Changing a helical minibinder against a CBS domain protein

The starting design is a 70-residue minibinder whose two helices lie against a CBS domain-containing protein from Methanosarcinales. All structures and binding effects described here come from computation, and none has been measured in an experiment.

Target sequence: MPENYSDIFIRDIMTQDVIAVHEDDPVEHIFELFDKYHFNTYPVVNNEGKLTGIIDQDIMLEIIMFHRIPCTKHTHMAAVRSLGESAREIMIPHPVTISPDENLHDAADMMLKHHINRVCVVENDKLVGIISKKNIISEVYKRKEVE

Starting binder: SRKEEIKRKKREYRRLVRIYYRKMRRLDELKASGGASKKEIEKLENEIYEVAKEGAKIQLEIILLRLKNN

Predicted complex (target, then binder):
């Protein structure tokens, strides 16, 4: 059970080669990323490597569909995003994050609480990794094989 | 050419974005004044969304044109 794995730290199981978006990347490059990779979210970083936001598939669908949705169903946020030219303009700012010094069950609790599949790992304001439900499941499975 | 079409679409897109934000500022002013009726606010909101819909359509067209070059 993940609750009993308090000695497994996020730094030890997280993905460190993070595919991220720069704040100034144009929206068409973000479409290319969603086509090229299987991830449902991408972190957004600035020139200093600081995490500034996330972009998910729902945002991309909103951009695609906005002009077809009746005005009575629009939100102001969807309008702003649909007019955006860069990652900074379409992203969700200030995403939930976790420290590499937290453990496996802290990450799992975060994912369940916020209904998210991936959590950005931040240390000293810098994006240092990403932890996913797959990372956690794989780690639990690997420990079963050892025993 | 595709470059000329993108340039033309970008010019119209930028025009619509300027209109969108001008109307958004007016909406904020009307709400802050407290004197505007719900009907006046709703009418301006509809105008804002119509401009946003046309702007978003053109922006998506530009995105798709740029992706075709890849």
């Amino acid at each position: 059970m993940p609750e009993n794995y308090s000695d497994i730290f996020i730094r030890d199981i997280m993905t460190q080669d993070v595919i991220a978006v720069h704040e100034d990347d144009p929206v068409e490059h973000i479409f290319e990323l969603f086509d090229k990779y299987h991830f449902n979210t991408y972190p957004v970083v600035n020139n200093e490597g600081k995490l500034t936001g996330i972009i998910d598939q729902d945002i991309m669908l909103e951009i695609i569909m906005f002009h077809r949705i009746p005005c009575t169903k629009h939100t102001h946020m969807a309008a702003v995003r649909s007019l955006g030219e860069s990652a900074r303009e379409i992203m969700i700012p200030h995403p939930v994050t976790i420290s590499p010094d937290e453990n496996l069950h802290d990450a799992a609790d975060m994912m369940l609480k916020h209904h998210i599949n991936r959590v950005c790992v931040v240390e000293n304001d810098k994006l240092v990794g990403i932890i996913s439900k797959k990372n956690i499941i794989s780690e639990v499975y690997k420990r079963k094989e050892v025993e | 050419s595709r470059k000329e079409e993108i340039k033309r679409k970008k010019r119209e897109y930028r025009r619509l974005v300027r209109i969108y934000y001008r109307k958004m500022r007016r909406l904020d002013e009307l709400k802050a004044s407290g004197g505007a009726s719900k009907k006046e606010i709703e009418k301006l909101e509809n105008e804002i969304y119509e401009v946003a819909k046309e702007g978003a359509k053109i922006q998506l067209e530009i995105i798709l044109l740029r992706l075709k070059n890849n």

On the binder's first helix, Lys10 pairs with the target's Glu85, while Tyr13 and Tyr20 rest on the target's Leu83. The second helix runs from the target's Cys71 and His74, past Phe66 and Ile64, to a patch around Glu28 and Phe31. Each step makes one or more replacements in the binder and is compared with the parent sequence, the best design up to that point.

If I introduce E45L+K57P, does binding go down? Result: Yes, it is predicted to drop. Position 45 makes no lasting contact with either side chain, and Pro57 touches the target's His67 just as Lys57 does, so the contacts offer no explanation. Proline lacks the backbone NH that a helix relies on, which makes it the likelier culprit, though the replacements are not separated.

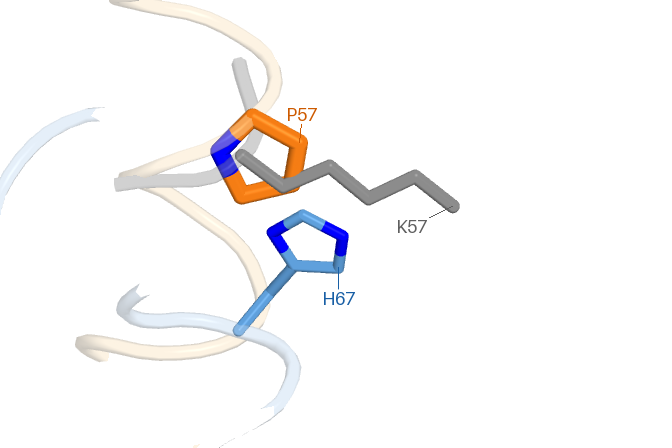
K57P beside the target's His67, with the old side chain in gray, the new one in orange and target residues in blue. The close-ups each come from a single predicted structure, whose polar contacts are dashed; some don't hold up in repeat predictions, and the text doesn't count them.

Does E50M+L60E improve binding, or is it a liability? Result: The model makes it a liability. Met50 gives up the contact Glu50 has with the target's Cys71. Glu60 gains a hydrogen bond to the target's His67 and a salt bridge to Arg68, but loses leucine's packing on Ile64. The polar bonds may be poor compensation for that hydrophobic contact, although either replacement could be responsible.

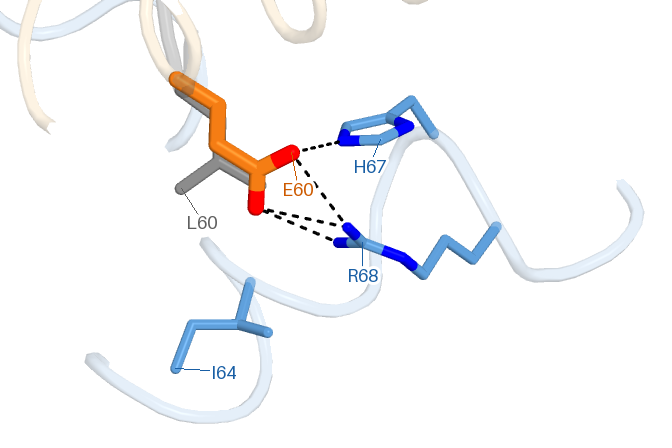
L60E with the target's Ile64, His67 and Arg68.

Does Y49A leave binding intact? Result: Yes, predicted binding is essentially untouched. Tyr49 spreads over the target's Cys71, His74, Thr75 and His76, whereas alanine reaches only Cys71 and His74. The large ring apparently adds little overall. Without a gain, the parent sequence stays as it is.

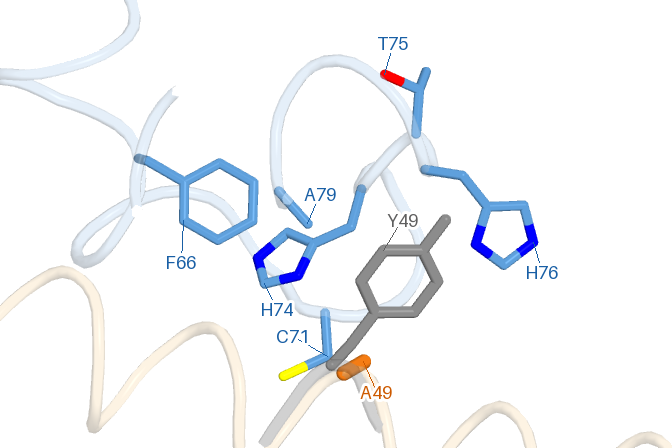
Y49A near the target's Cys71, His74, Thr75 and His76.

With R26K, does binding go down? Result: No, it holds steady in the prediction. Neither side chain at this first-helix position stays in touch with the target, and both are positively charged, so little changes. Arg26 remains.

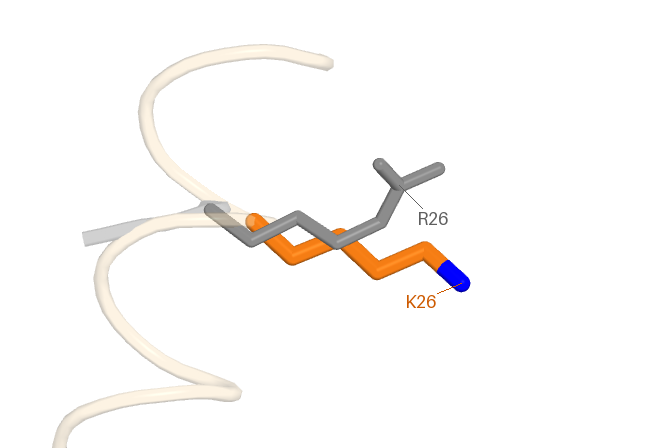
R26K, with no target residue near enough to be drawn.

Does K10Y help binding or hinder it? Result: It improves predicted binding. The salt bridge from Lys10 to the target's Glu85 gives way to a tyrosine that both hydrogen-bonds to Glu85 and packs against it. The binder's Tyr13 also gains a hydrogen bond to Glu85, and Tyr49 gains one to the backbone of the target's Ile69. A ring with a polar tip may hold this glutamate better than a flexible lysine does. K10Y enters the parent sequence.

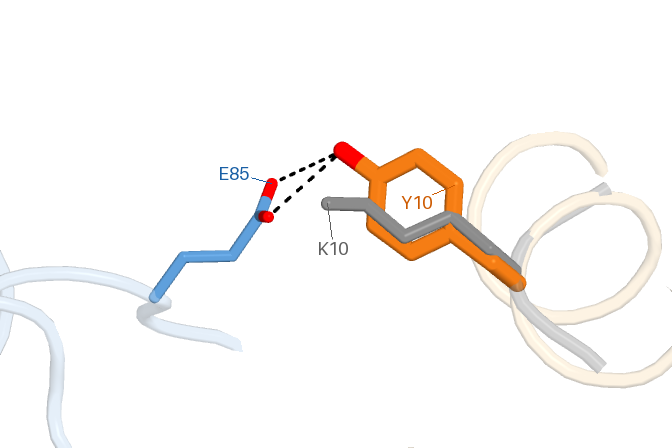
K10Y next to the target's Glu85.

Does binding survive Q59H? Result: Yes, it is computed to be about the same. Gln59, on the second helix, hydrogen-bonds to the backbone of the target's Gly84. Histidine bonds to the backbone of Ser82 instead and leans on Glu85, while the binder's Tyr13 loses its bond to Glu85. It looks like an even trade, and Gln59 stays.

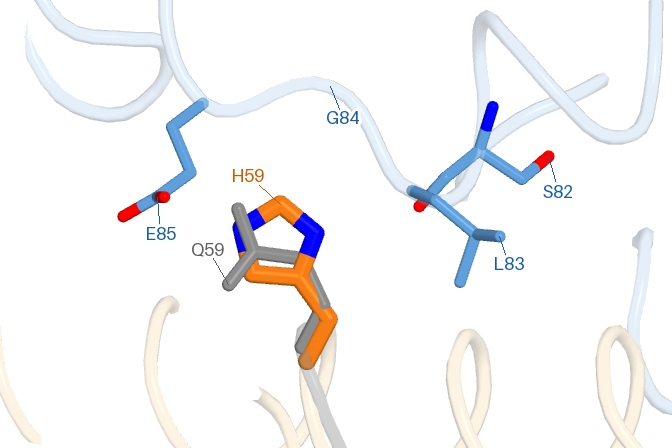
Q59H beside the target's Ser82, Gly84 and Glu85.

If I introduce Y20E, does binding fall? Result: Yes, predicted binding falls sharply. Tyr20 covers the target's Ala79 and Leu83, and with glutamate there the model cannot place the binder reliably. There are no new contacts to inspect, but replacing a ring with a charge on this nonpolar surface is a plausible cause.

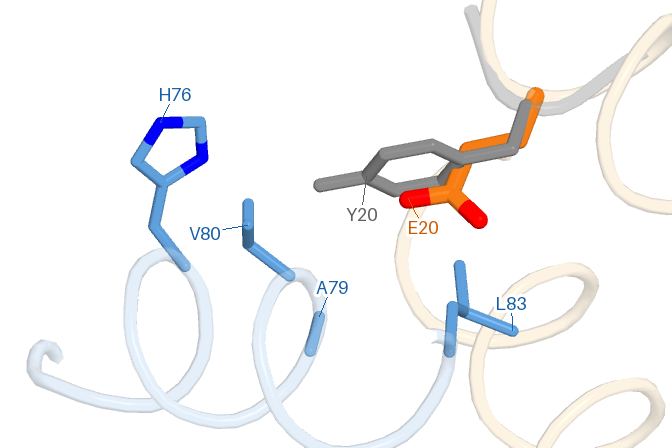
Y20E laid onto the parent's pose, near the target's Ala79, Val80 and Leu83.

Is A52T an improvement or a liability? Result: It is a predicted liability. Ala52 sits against the target's Phe66. Threonine keeps that contact and also reaches Ala79 and Leu83, while the binder's distant Asn70 loses its hydrogen bond to the target's Glu32. Touching more is not always fitting better: a branched, polar side chain may crowd this spot, and it is less comfortable in a helix than alanine.

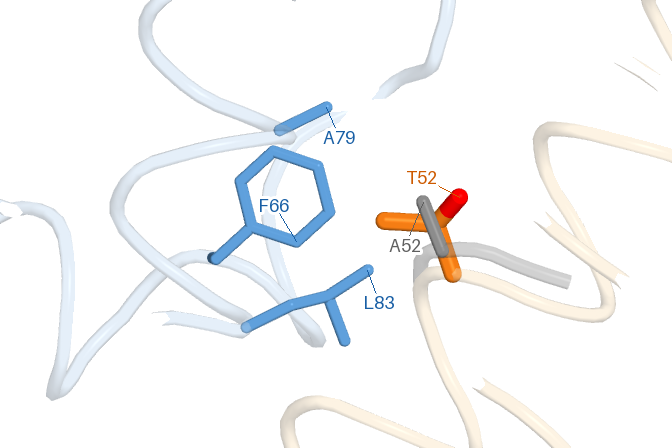
A52T among the target's Phe66, Ala79 and Leu83.

Does Y13D+N70K leave binding intact? Result: No, it severely impairs modelled binding. In the parent sequence, Tyr13 packs on the target's Leu83 and Glu85 and hydrogen-bonds to both, and the terminal Asn70 bonds to Glu32. The variant has no dependable bound arrangement. I suspect Asp13, which removes the ring and brings a negative charge close to Glu85, but a role for Lys70 cannot be excluded.

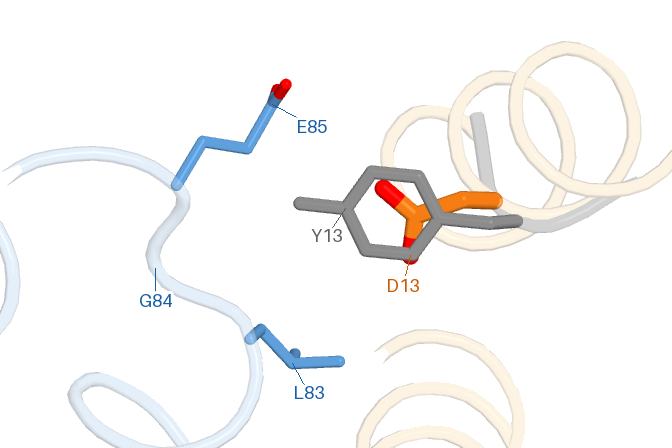
Y13D laid onto the parent's pose, near the target's Leu83, Gly84 and Glu85.

If I make V17T+Y49Q, does binding go down? Result: No, the prediction holds steady. Val17 packs on the target's Leu83, which threonine only grazes. Gln49 loses tyrosine's backbone bonds to the target's Ile69 and Cys71, but still touches Cys71 and hydrogen-bonds to His74. Position 49 again seems tolerant, though opposing effects could be cancelling. Neither replacement is kept.

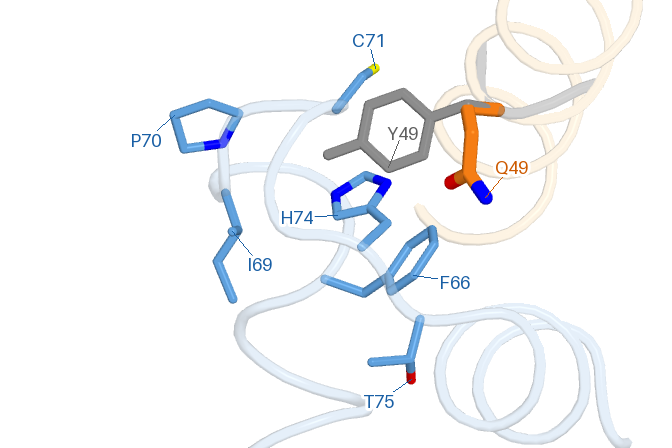
Y49Q near the target's Ile69, Cys71, His74 and Thr75.

Does R66L improve binding, or does it cost something? Result: It costs predicted binding. Arg66, late in the second helix, both packs on the target's Glu28 and forms a salt bridge with it. Leucine preserves only the packing, which suggests that the charge pairing matters here.

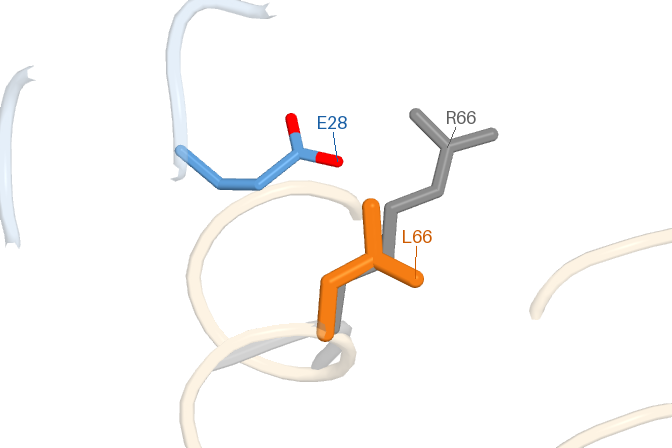
R66L facing the target's Glu28.

Does A56H leave binding intact? Result: No, binding is expected to weaken. Ala56 rests on the target's Phe66 and Ser82. Histidine adds contacts with the target's His67 and Ile63, including a backbone hydrogen bond to the latter. However, the binder's Tyr13, Lys57 and Leu60 lose their packing on Leu83, His67 and Ile64, respectively. The bigger side chain probably props the surfaces apart.

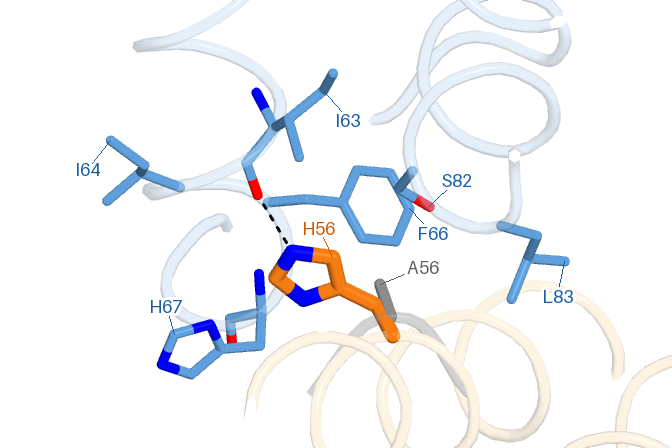
A56H among the target's Ile63, Phe66, His67 and Ser82.

If I introduce Y20F+Y49A, does binding go down? Result: No, it is predicted to go up. Phe20 keeps the target's Ala79 and Leu83 and adds Val80, perhaps settling better on this nonpolar patch without the hydroxyl. Ala49 gives up tyrosine's backbone bonds and touches the target's Cys71 and His74, while the binder's Glu45 gains a hydrogen bond to His76. The earlier neutral outcome of Y49A points toward Phe20, but that was in a different parent sequence, so the credit is uncertain. Both are carried forward.

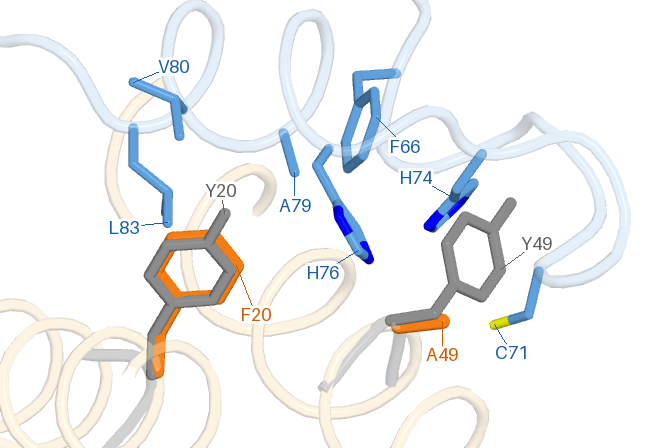
Y20F+Y49A with the target's Cys71, His74, Ala79, Val80 and Leu83.

Does Y13F+Q59N improve binding, or is it a liability? Result: Modelled binding improves. Phe13 loses tyrosine's hydrogen bond to the backbone of the target's Leu83, but packs on that residue as well as on Glu85. The shorter Asn59 keeps the backbone bond to the target's Gly84 and adds one to Ser82. Better packing and a better placed amide could each contribute. The pair joins the parent sequence.

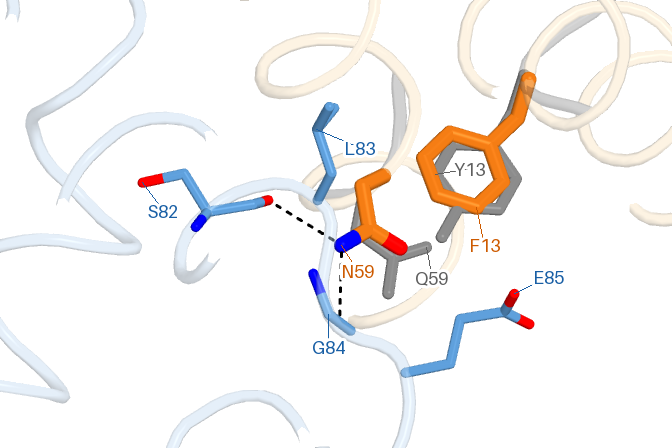
Y13F+Q59N along the target's Ser82, Leu83, Gly84 and Glu85.

Is binding preserved with F20W? Result: No, the predicted loss is large. Phe20 lies on the target's Ala79, Val80 and Leu83, but the tryptophan variant finds no convincing placement. Since tyrosine and phenylalanine both fit, the double ring is probably too bulky.

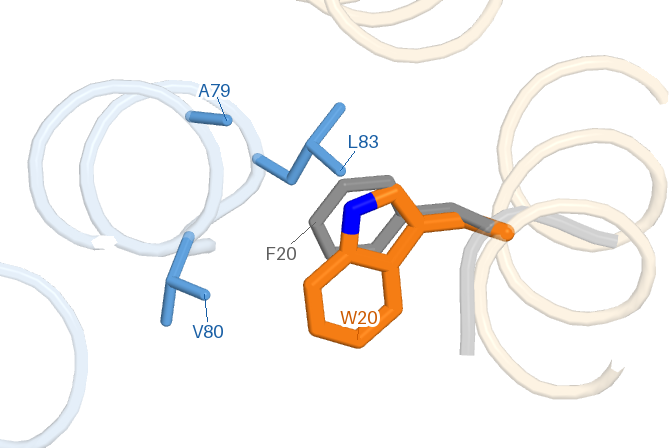
F20W laid onto the parent's pose, near the target's Ala79, Val80 and Leu83.

If I introduce Y10I+I63P, does binding go down? Result: Yes, it drops steeply in the model. Ile10 loses tyrosine's hold on the target's Glu85. The binder's Ile63 packs on the target's Val27, Glu28 and Phe31, whereas proline keeps only Glu28 and may distort the helix. The binder's Arg66 also stops packing on Glu28. Both ends of the interface suffer, so neither replacement can take sole blame.

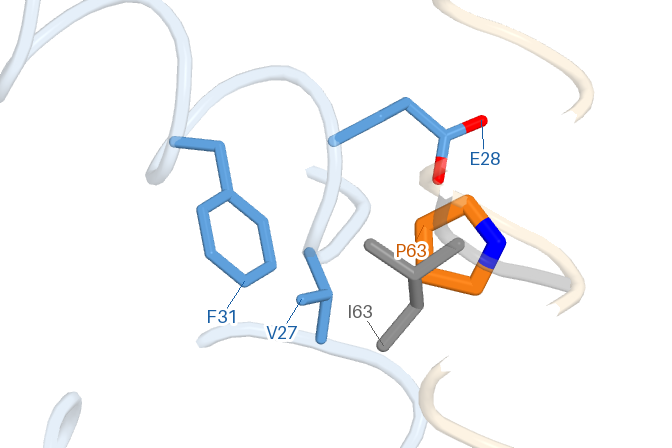
I63P against the target's Val27, Glu28 and Phe31.

The best design overall carries K10Y+Y13F+Y20F+Y49A+Q59N. Its predicted binding is far better than that of the starting design, and its interface is modelled with confidence.

Final binder: SRKEEIKRKYREFRRLVRIFYRKMRRLDELKASGGASKKEIEKLENEIAEVAKEGAKINLEIILLRLKNN

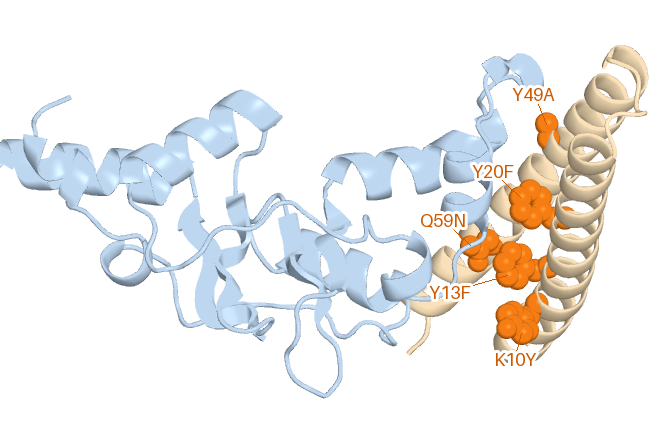
The final complex, with the target in pale blue, the binder in pale orange and side chains that differ from the start as orange spheres.

For this target, the predictions favor single aromatic rings along the binder's first helix: phenylalanine at 20 over the target's Ala79, Val80 and Leu83, phenylalanine at 13 over Leu83 and Glu85, and tyrosine at 10 bonding to Glu85. In the final model, the binder's Arg14 also forms a salt bridge with that glutamate.

On the second helix, they favor alanines at 52 and 56 against the target's Phe66, a hydrogen-bonding side chain such as Asn59 for the backbone of Ser82 and Gly84, and a positive charge at 66 for Glu28. The binder's Leu60, Ile63 and Leu67 supply hydrophobic packing around the target's Ile64 and Phe31, although the first two were changed only in pairs and the last not at all. Position 49 can be small.

The predictions argue against glutamate or tryptophan at 20, extra bulk at 52 or 56, and leucine in place of Arg66. Less directly, from paired replacements, they also discourage acidic residues at 13 or 60 and proline within the second helix.